Biochemist: An aspartate in a loop, beside a methionine-rich helix, marks this site on a dATP/dGTP diphosphohydrolase N-terminal domain-containing protein.

The target is: MSTKTKMKPLPKWFNGDVYPKGGTVENIFTGEPAELNANELSMYDLIMGLTMILERTGYRSEKLMKDHRRGLDWFRRANALAYMILLD

The starting nanobody is: QVQLVETGGGLVQPGGSLRLSCTASGFTYSIHWRTWYRQAPGKQRELVAVINANESIINYTDSVRGRFTISRDNTKNMVYLQMNSLKPEDTAVYYCNVYYSNSWGQGTQVTVSS

Here is the predicted structure of the unmutated complex.
Amino acid sequence: MSTKTKMKPLPKWFNGDVYPKGGTVENIFTGEPAELNANELSMYDLIMGLTMILERTGYRSEKLMKDHRRGLDWFRRANALAYMILLD
Amino acid sequence: QVQLVETGGGLVQPGGSLRLSCTASGFTYSIHWRTWYRQAPGKQRELVAVINANESIINYTDSVRGRFTISRDNTKNMVYLQMNSLKPEDTAVYYCNVYYSNSWGQGTQVTVSS
Repeated sequence: MSTKTKMKPLPKWFNGDVYPKGGTVENIFTGEPAELNANELSMYDLIMGLTMILERTGYRSEKLMKDHRRGLDWFRRANALAYMILLD
Repeated sequence: QVQLVETGGGLVQPGGSLRLSCTASGFTYSIHWRTWYRQAPGKQRELVAVINANESIINYTDSVRGRFTISRDNTKNMVYLQMNSLKPEDTAVYYCNVYYSNSWGQGTQVTVSS
């Protein structure tokens, strides 16, 4: 399932924070850890921020929803194991 | 554990302005989003504003859009909320927070009354 591969480049539409290195991130509900490379961490951070905006402000633009969906799709293809642990 | 201190609240007339400040500590580099929330008497706490570390993504709840501005100074680890054109409906205790933190400071009271 999970294999060590080259770091998938962030897509051109990415506008979040770019992290210089990866790290361990825990699922916010279960505490289960996942290891992320720098780009996966960058996308994870964006996904979680967009989720907060969508769920907690009531603000829903077409662009915001599209970026959230594209971010989830990118992340699933980049690291399916981490996706299942962190984002399901 | 995240530790949060909000300052800058007070009593102001409608149409006035206030600037809130927030210090936050005890979090890791993986928690970069900063937020402001408010809670009026008898109401649920609501997200007011959010900003990411590079300031490329900033958002507000509809009732404050155009009147409030969130900003940050990453060198001082400070977050601000500039509140202009204040209305009685903005009366609440204001809290800053970090990402999905479940730890809260005491907040700062903002009262808008003539």

Structural biologist: Every structure and binding outcome we discuss is computed, not measured. Numbering is sequential along each chain, without an antibody scheme, and all replacements are in the nanobody.

Biochemist: In CDR1, Trp33 hydrogen-bonds to target Asp45 and rests against Gly49, Met52 and Ile53. In CDR2, Ile57 touches target Asn15. Do W33F and I57E improve recognition?

Structural biologist: No, predicted recognition worsens greatly, and no reliable binding position emerges. Phenylalanine lacks the indole hydrogen-bond donor, and glutamate puts charge at a packing contact. Either could be responsible.

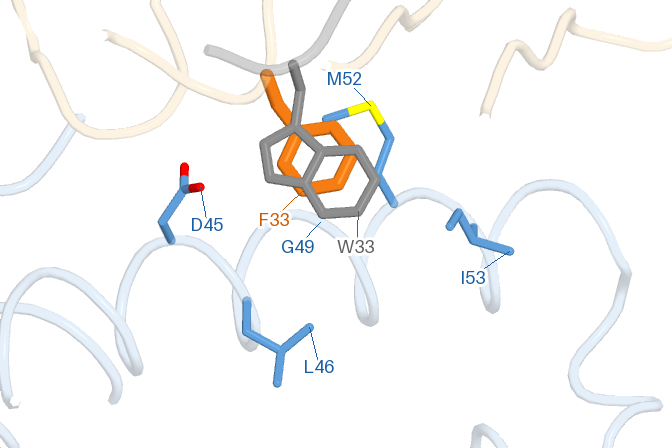
W33F near target Asp45, Met52 and Ile53, with the old side chain gray, the new orange and target residues blue. In every panel, a dashed line is a polar contact in that particular model; only those that persist from model to model count as bonds in the text.

Biochemist: Ile31 in CDR1 has no stable contact, while Tyr100 in CDR3 touches target Ile28 and Met48. With I31F and Y100E, is this a worse binder than the start?

Structural biologist: No, it is predicted to bind better and becomes the current lead. Phe31 has no stable contact either, and Glu100 only grazes target Tyr44, so the contacts don't explain the gain.

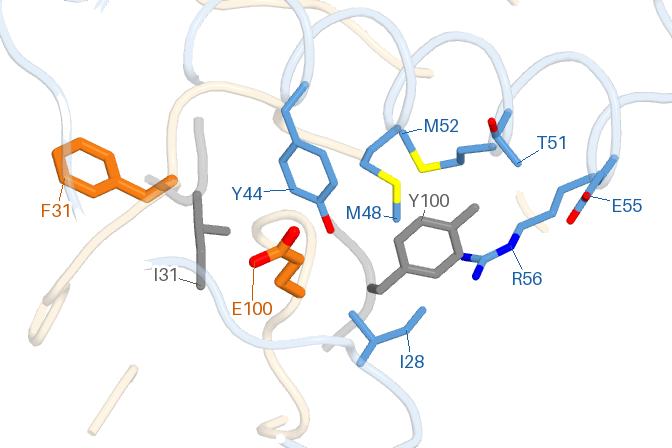
Y100E and I31F with target Ile28, Tyr44, Met48 and Arg56.

Biochemist: In CDR2, Asn54 hydrogen-bonds to target Gly16 and Asp17, and Ser56 to the backbone of target Asn15. What is your estimate for N54Q with S56L?

Structural biologist: They likely impair binding severely. The variant has no dependable placement, perhaps because glutamine is too long or because leucine lacks serine's hydroxyl.

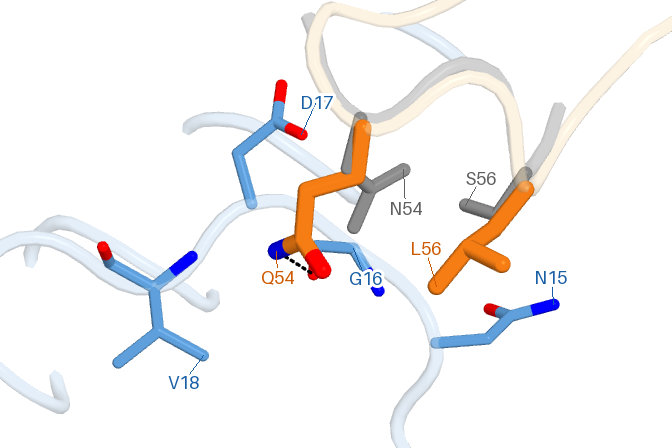
N54Q and S56L with target Asn15, Gly16 and Asp17.

Biochemist: Ala53, like Asn54, bonds through its backbone to target Asp17. Do A53K and N54S improve recognition?

Structural biologist: Yes, modelled recognition improves, making this the current lead. Both backbone bonds persist, and Ser54 trades the bond to target Gly16 for another to Asp17. That bond may help, as may lysine's positive charge near the aspartate.

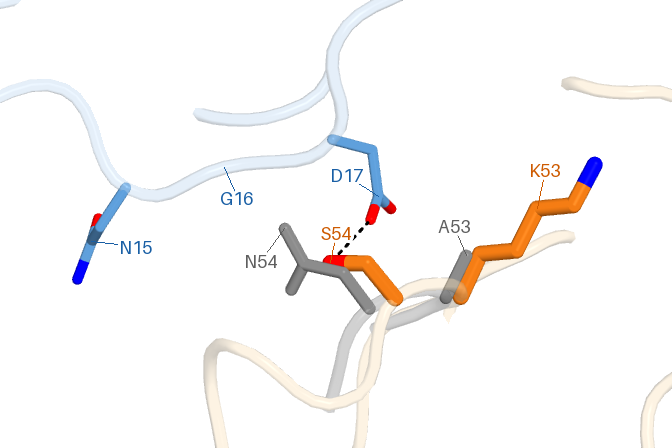
N54S and A53K with target Asn15, Gly16 and Asp17.

Biochemist: Ser54 now holds target Asp17, and Ser56 holds target Asn15. Is binding worse after S54D and S56W?

Structural biologist: Yes, it is predicted to be far worse, with no trustworthy arrangement of the complex. Asp54 may repel target Asp17, and tryptophan may crowd the loop.

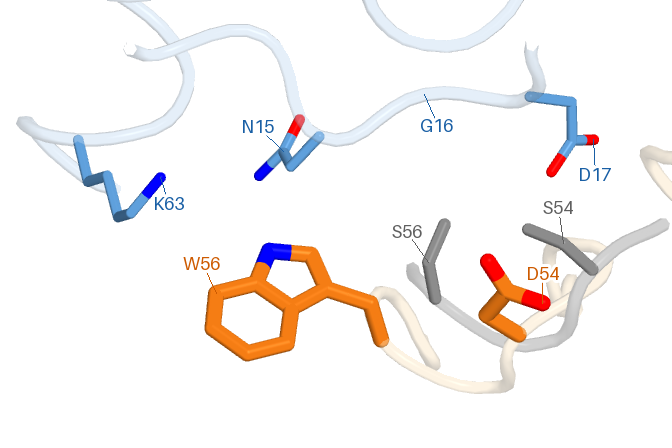
S56W and S54D with target Asn15, Asp17 and Lys63.

Biochemist: Tyr29 in CDR1 makes no lasting contact, and Tyr99 in CDR3 lies against target Met48 and Met52. What do you expect from Y29L with Y99M?

Structural biologist: They likely maintain binding, and the current lead stays. Leu29 remains uninvolved, while Met99 touches both methionines, suggesting that this packing needs no aromatic ring.

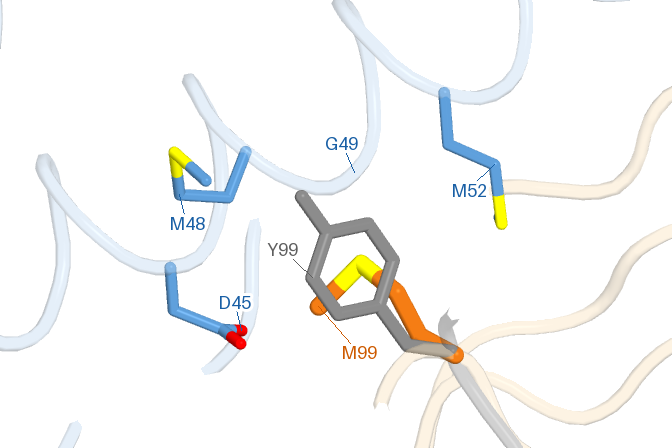
Y99M with target Met48, Gly49 and Met52.

Biochemist: Trp33 bonds to target Asp45 and now contacts Leu46, Gly49 and Met52, while Ser56 bonds to target Asn15. Do W33L and S56A improve recognition?

Structural biologist: No, predicted recognition falls sharply, leaving no credible binding position. Both side chains shrink and lose their hydrogen-bonding groups, so either loss could matter.

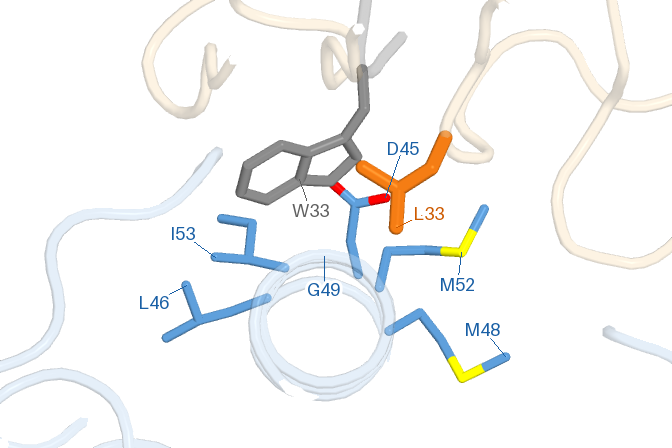
W33L with target Asp45, Leu46, Gly49 and Met52.

Biochemist: Asn52 and Ser54 in CDR2 both hydrogen-bond to target Asp17. Do N52G and S54R make a worse binder?

Structural biologist: Yes, a much worse one in the prediction, and its placement is uncertain. Glycine may loosen the loop, and arginine may be too long despite its complementary charge.

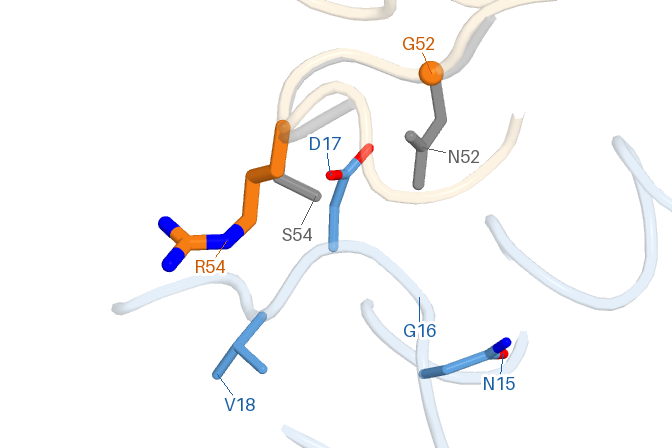
S54R and N52G, overlaid on the earlier design's pose, with target Asn15, Gly16 and Asp17.

Biochemist: Lys53 has its backbone bond to target Asp17, and Ile57 leans on target Asn15. What is your estimate for K53H with I57S?

Structural biologist: They likely impair binding greatly. His53 keeps the bond, but Ser57 only brushes Asn15. The nanobody shifts, and its framework Asp62 loses a salt bridge to target Arg60. Isoleucine's bulk may help hold the orientation.

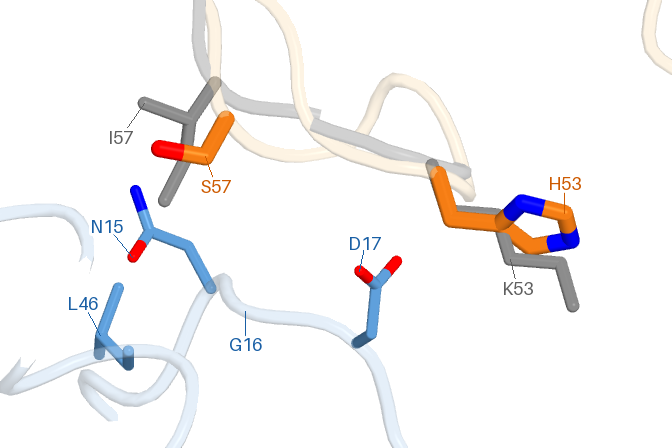
I57S and K53H with target Asn15, Asp17 and Leu46.

Biochemist: Do Y29S and K53E improve recognition, given that Tyr29 has no regular partner and Lys53 meets target Asp17 through its backbone?

Structural biologist: No, predicted recognition is essentially unaffected, so the current lead stays. Ser29 finds no partner, and Glu53 keeps the backbone bond despite bringing like charge near Asp17. Positive charge at 53 therefore seems dispensable.

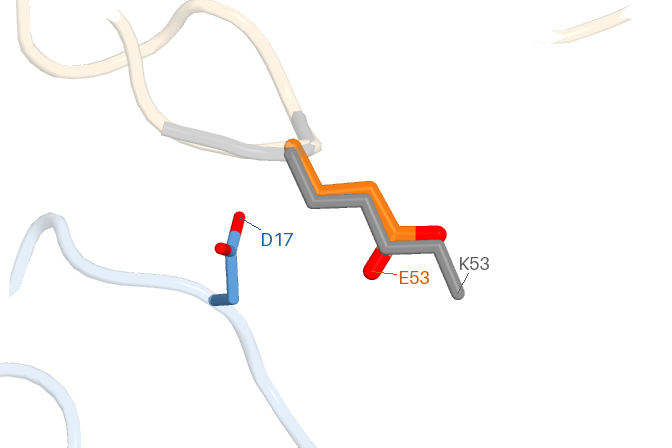
K53E beside target Asp17.

Biochemist: Y29N changes that same unengaged tyrosine, and I57P changes the isoleucine against target Asn15. Does this variant bind worse?

Structural biologist: Yes, computed binding is far worse. Neither new residue holds a contact, and the nanobody moves. Trp33 exchanges its bonds to target Asp45 for one to Asp17, and framework Thr35 slides from target Met52 to Ile53. Since position 29 tolerates other replacements, proline is the likelier cause.

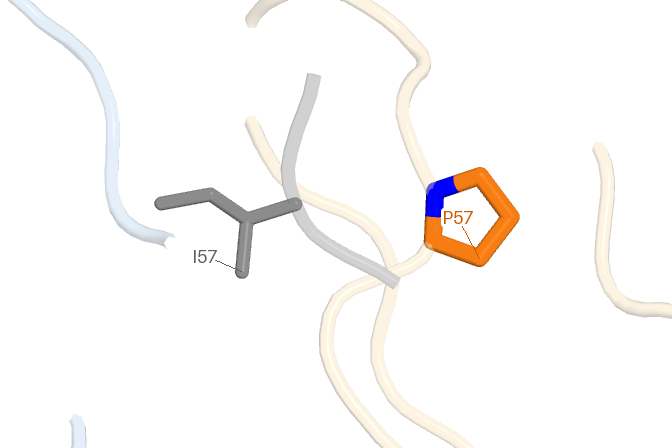
I57P, with the old binder overlaid on the new pose and no target residue near enough to draw.

Biochemist: Ser30 in CDR1 has no stable contact. In the current lead, Glu100 touches target Met52 and forms a salt bridge with Arg56. What do you expect from S30I with E100Y?

Structural biologist: They likely improve binding, and this becomes the current lead. Ile30 touches target Leu41 and bonds through its backbone to Tyr19. Tyr100 covers target Ile28, Met48 and Met52, hydrogen-bonding to both methionine backbones. Phe31 gains target Tyr19 and Val25, while Tyr99 lets go of Met52. Broader hydrophobic burial plausibly outweighs the salt bridge, though neither replacement can take sole credit.

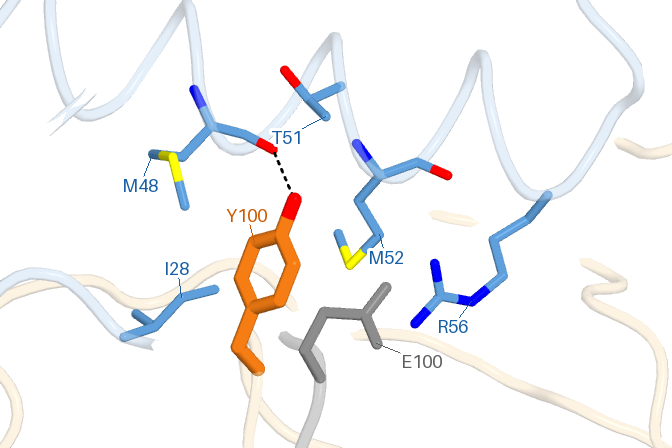
E100Y with target Ile28, Met48, Met52 and Arg56.

Biochemist: Asn52 and the Lys53 backbone both bond to target Asp17. Do N52D and K53Y improve recognition?

Structural biologist: No, modelled recognition worsens greatly. Tyr53 keeps the backbone bond, but Asp52 loses its hydrogen bond and sits against the like-charged Asp17, making repulsion the probable cause. Trp33 also loses target Met52, and Asp62 its salt bridge, despite new packing elsewhere.

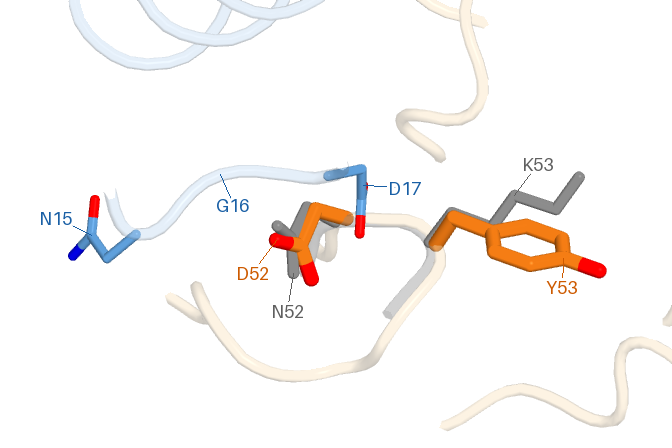
N52D and K53Y with target Asn15, Gly16 and Asp17.

Biochemist: With Asn52 on target Asp17 and Tyr99 on target Met48, do N52Y and Y99F make a worse binder?

Structural biologist: Yes, it is predicted to bind worse. Tyr52 bonds to target Asp45 and the Asp17 backbone, and Phe99 spreads over target Met48, Gly49 and Met52. However, Phe31 loses target Tyr19, Val25 and Leu41, which may cost more than the new contacts provide.

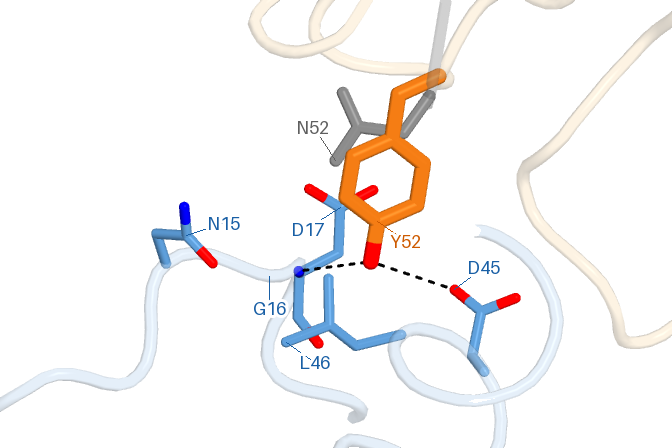
N52Y with target Gly16, Asp17 and Asp45.

Biochemist: Phe31 nestles among target Tyr19, Val25, Leu41, Tyr44 and Asp45, and Ser54 bonds to target Asp17. What is your estimate for F31K with S54T?

Structural biologist: They likely impair binding. Thr54 preserves both bonds, but Lys31 makes no lasting contact, and Ile30 loses target Tyr19 and Leu41. Lysine probably suits this largely hydrophobic patch poorly.

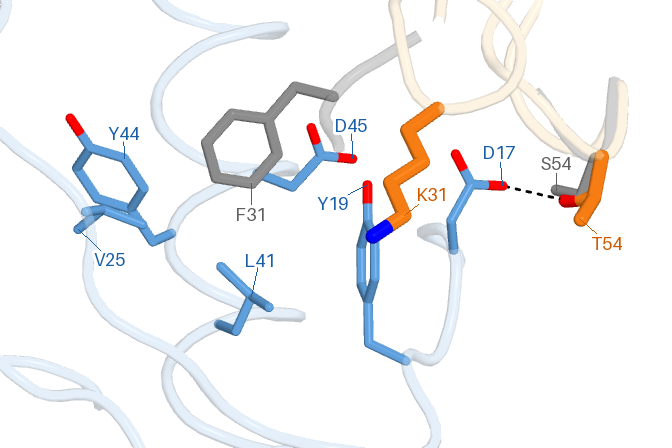
F31K and S54T with target Asp17, Tyr19, Val25 and Leu41.

Biochemist: Ser56 bonds to the backbone of target Asn15, and Tyr100 to those of target Met48 and Met52. Do S56I and Y100F improve recognition?

Structural biologist: No, predicted recognition is much worse. Ile56 touches target Asn15 and Phe100 touches target Ile28 and Met48, but those hydrogen bonds vanish. Even with Tyr99 picking up the Met48 bond, losing one or both hydroxyls appears costly.

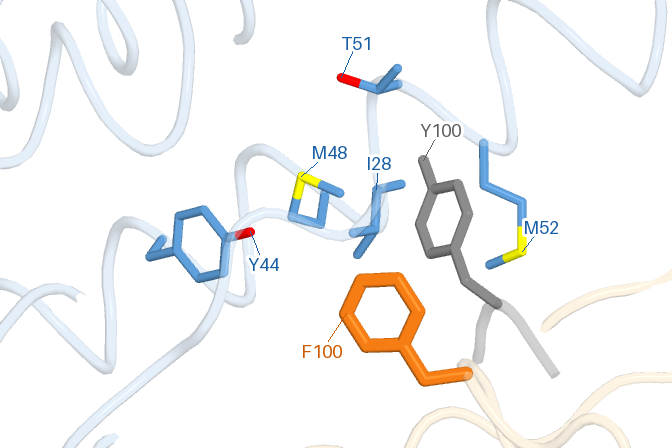
Y100F with target Ile28, Met48 and Met52.

Biochemist: Which design comes out best overall?

Structural biologist: The one carrying S30I, I31F, A53K and N54S, with Tyr100 restored. It is predicted to bind far better than the start, with a confidently modelled interface.

Its sequence is: QVQLVETGGGLVQPGGSLRLSCTASGFTYIFHWRTWYRQAPGKQRELVAVINKSESIINYTDSVRGRFTISRDNTKNMVYLQMNSLKPEDTAVYYCNVYYSNSWGQGTQVTVSS

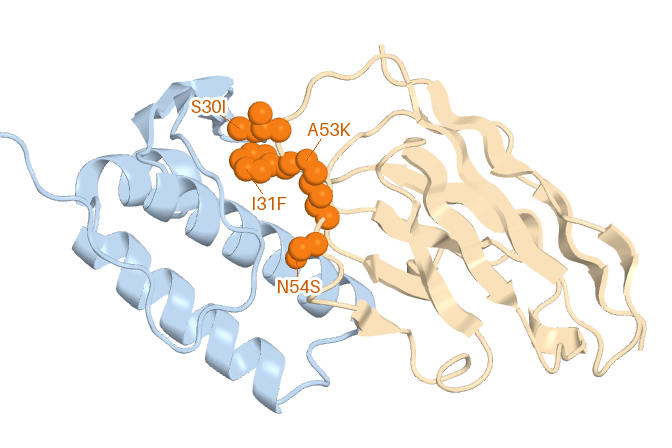
The final complex, with the target pale blue, the binder pale orange and side chains that differ from the start as orange spheres.

Biochemist: What does this target want from a binder?

Structural biologist: The predictions favor hydrophobic Ile30 and Phe31 on the patch around target Tyr19 and Leu41, Trp33 bonding to target Asp45, and Tyr100 offering both ring and hydroxyl to the target's methionines. Against the target's Asn15 to Asp17 loop, they favor small, neutral hydrogen bonders, namely Asn52, Ser54 and Ser56, supported by Ile57. Nanobody positions 29, 53 and 99 look more permissive.

They disfavor negative charge at 52 or 54, bulk at 52, 54 or 56, lysine at 31, and giving up Trp33 or Ile57. Because the replacements come in pairs, each single-position preference remains an inference.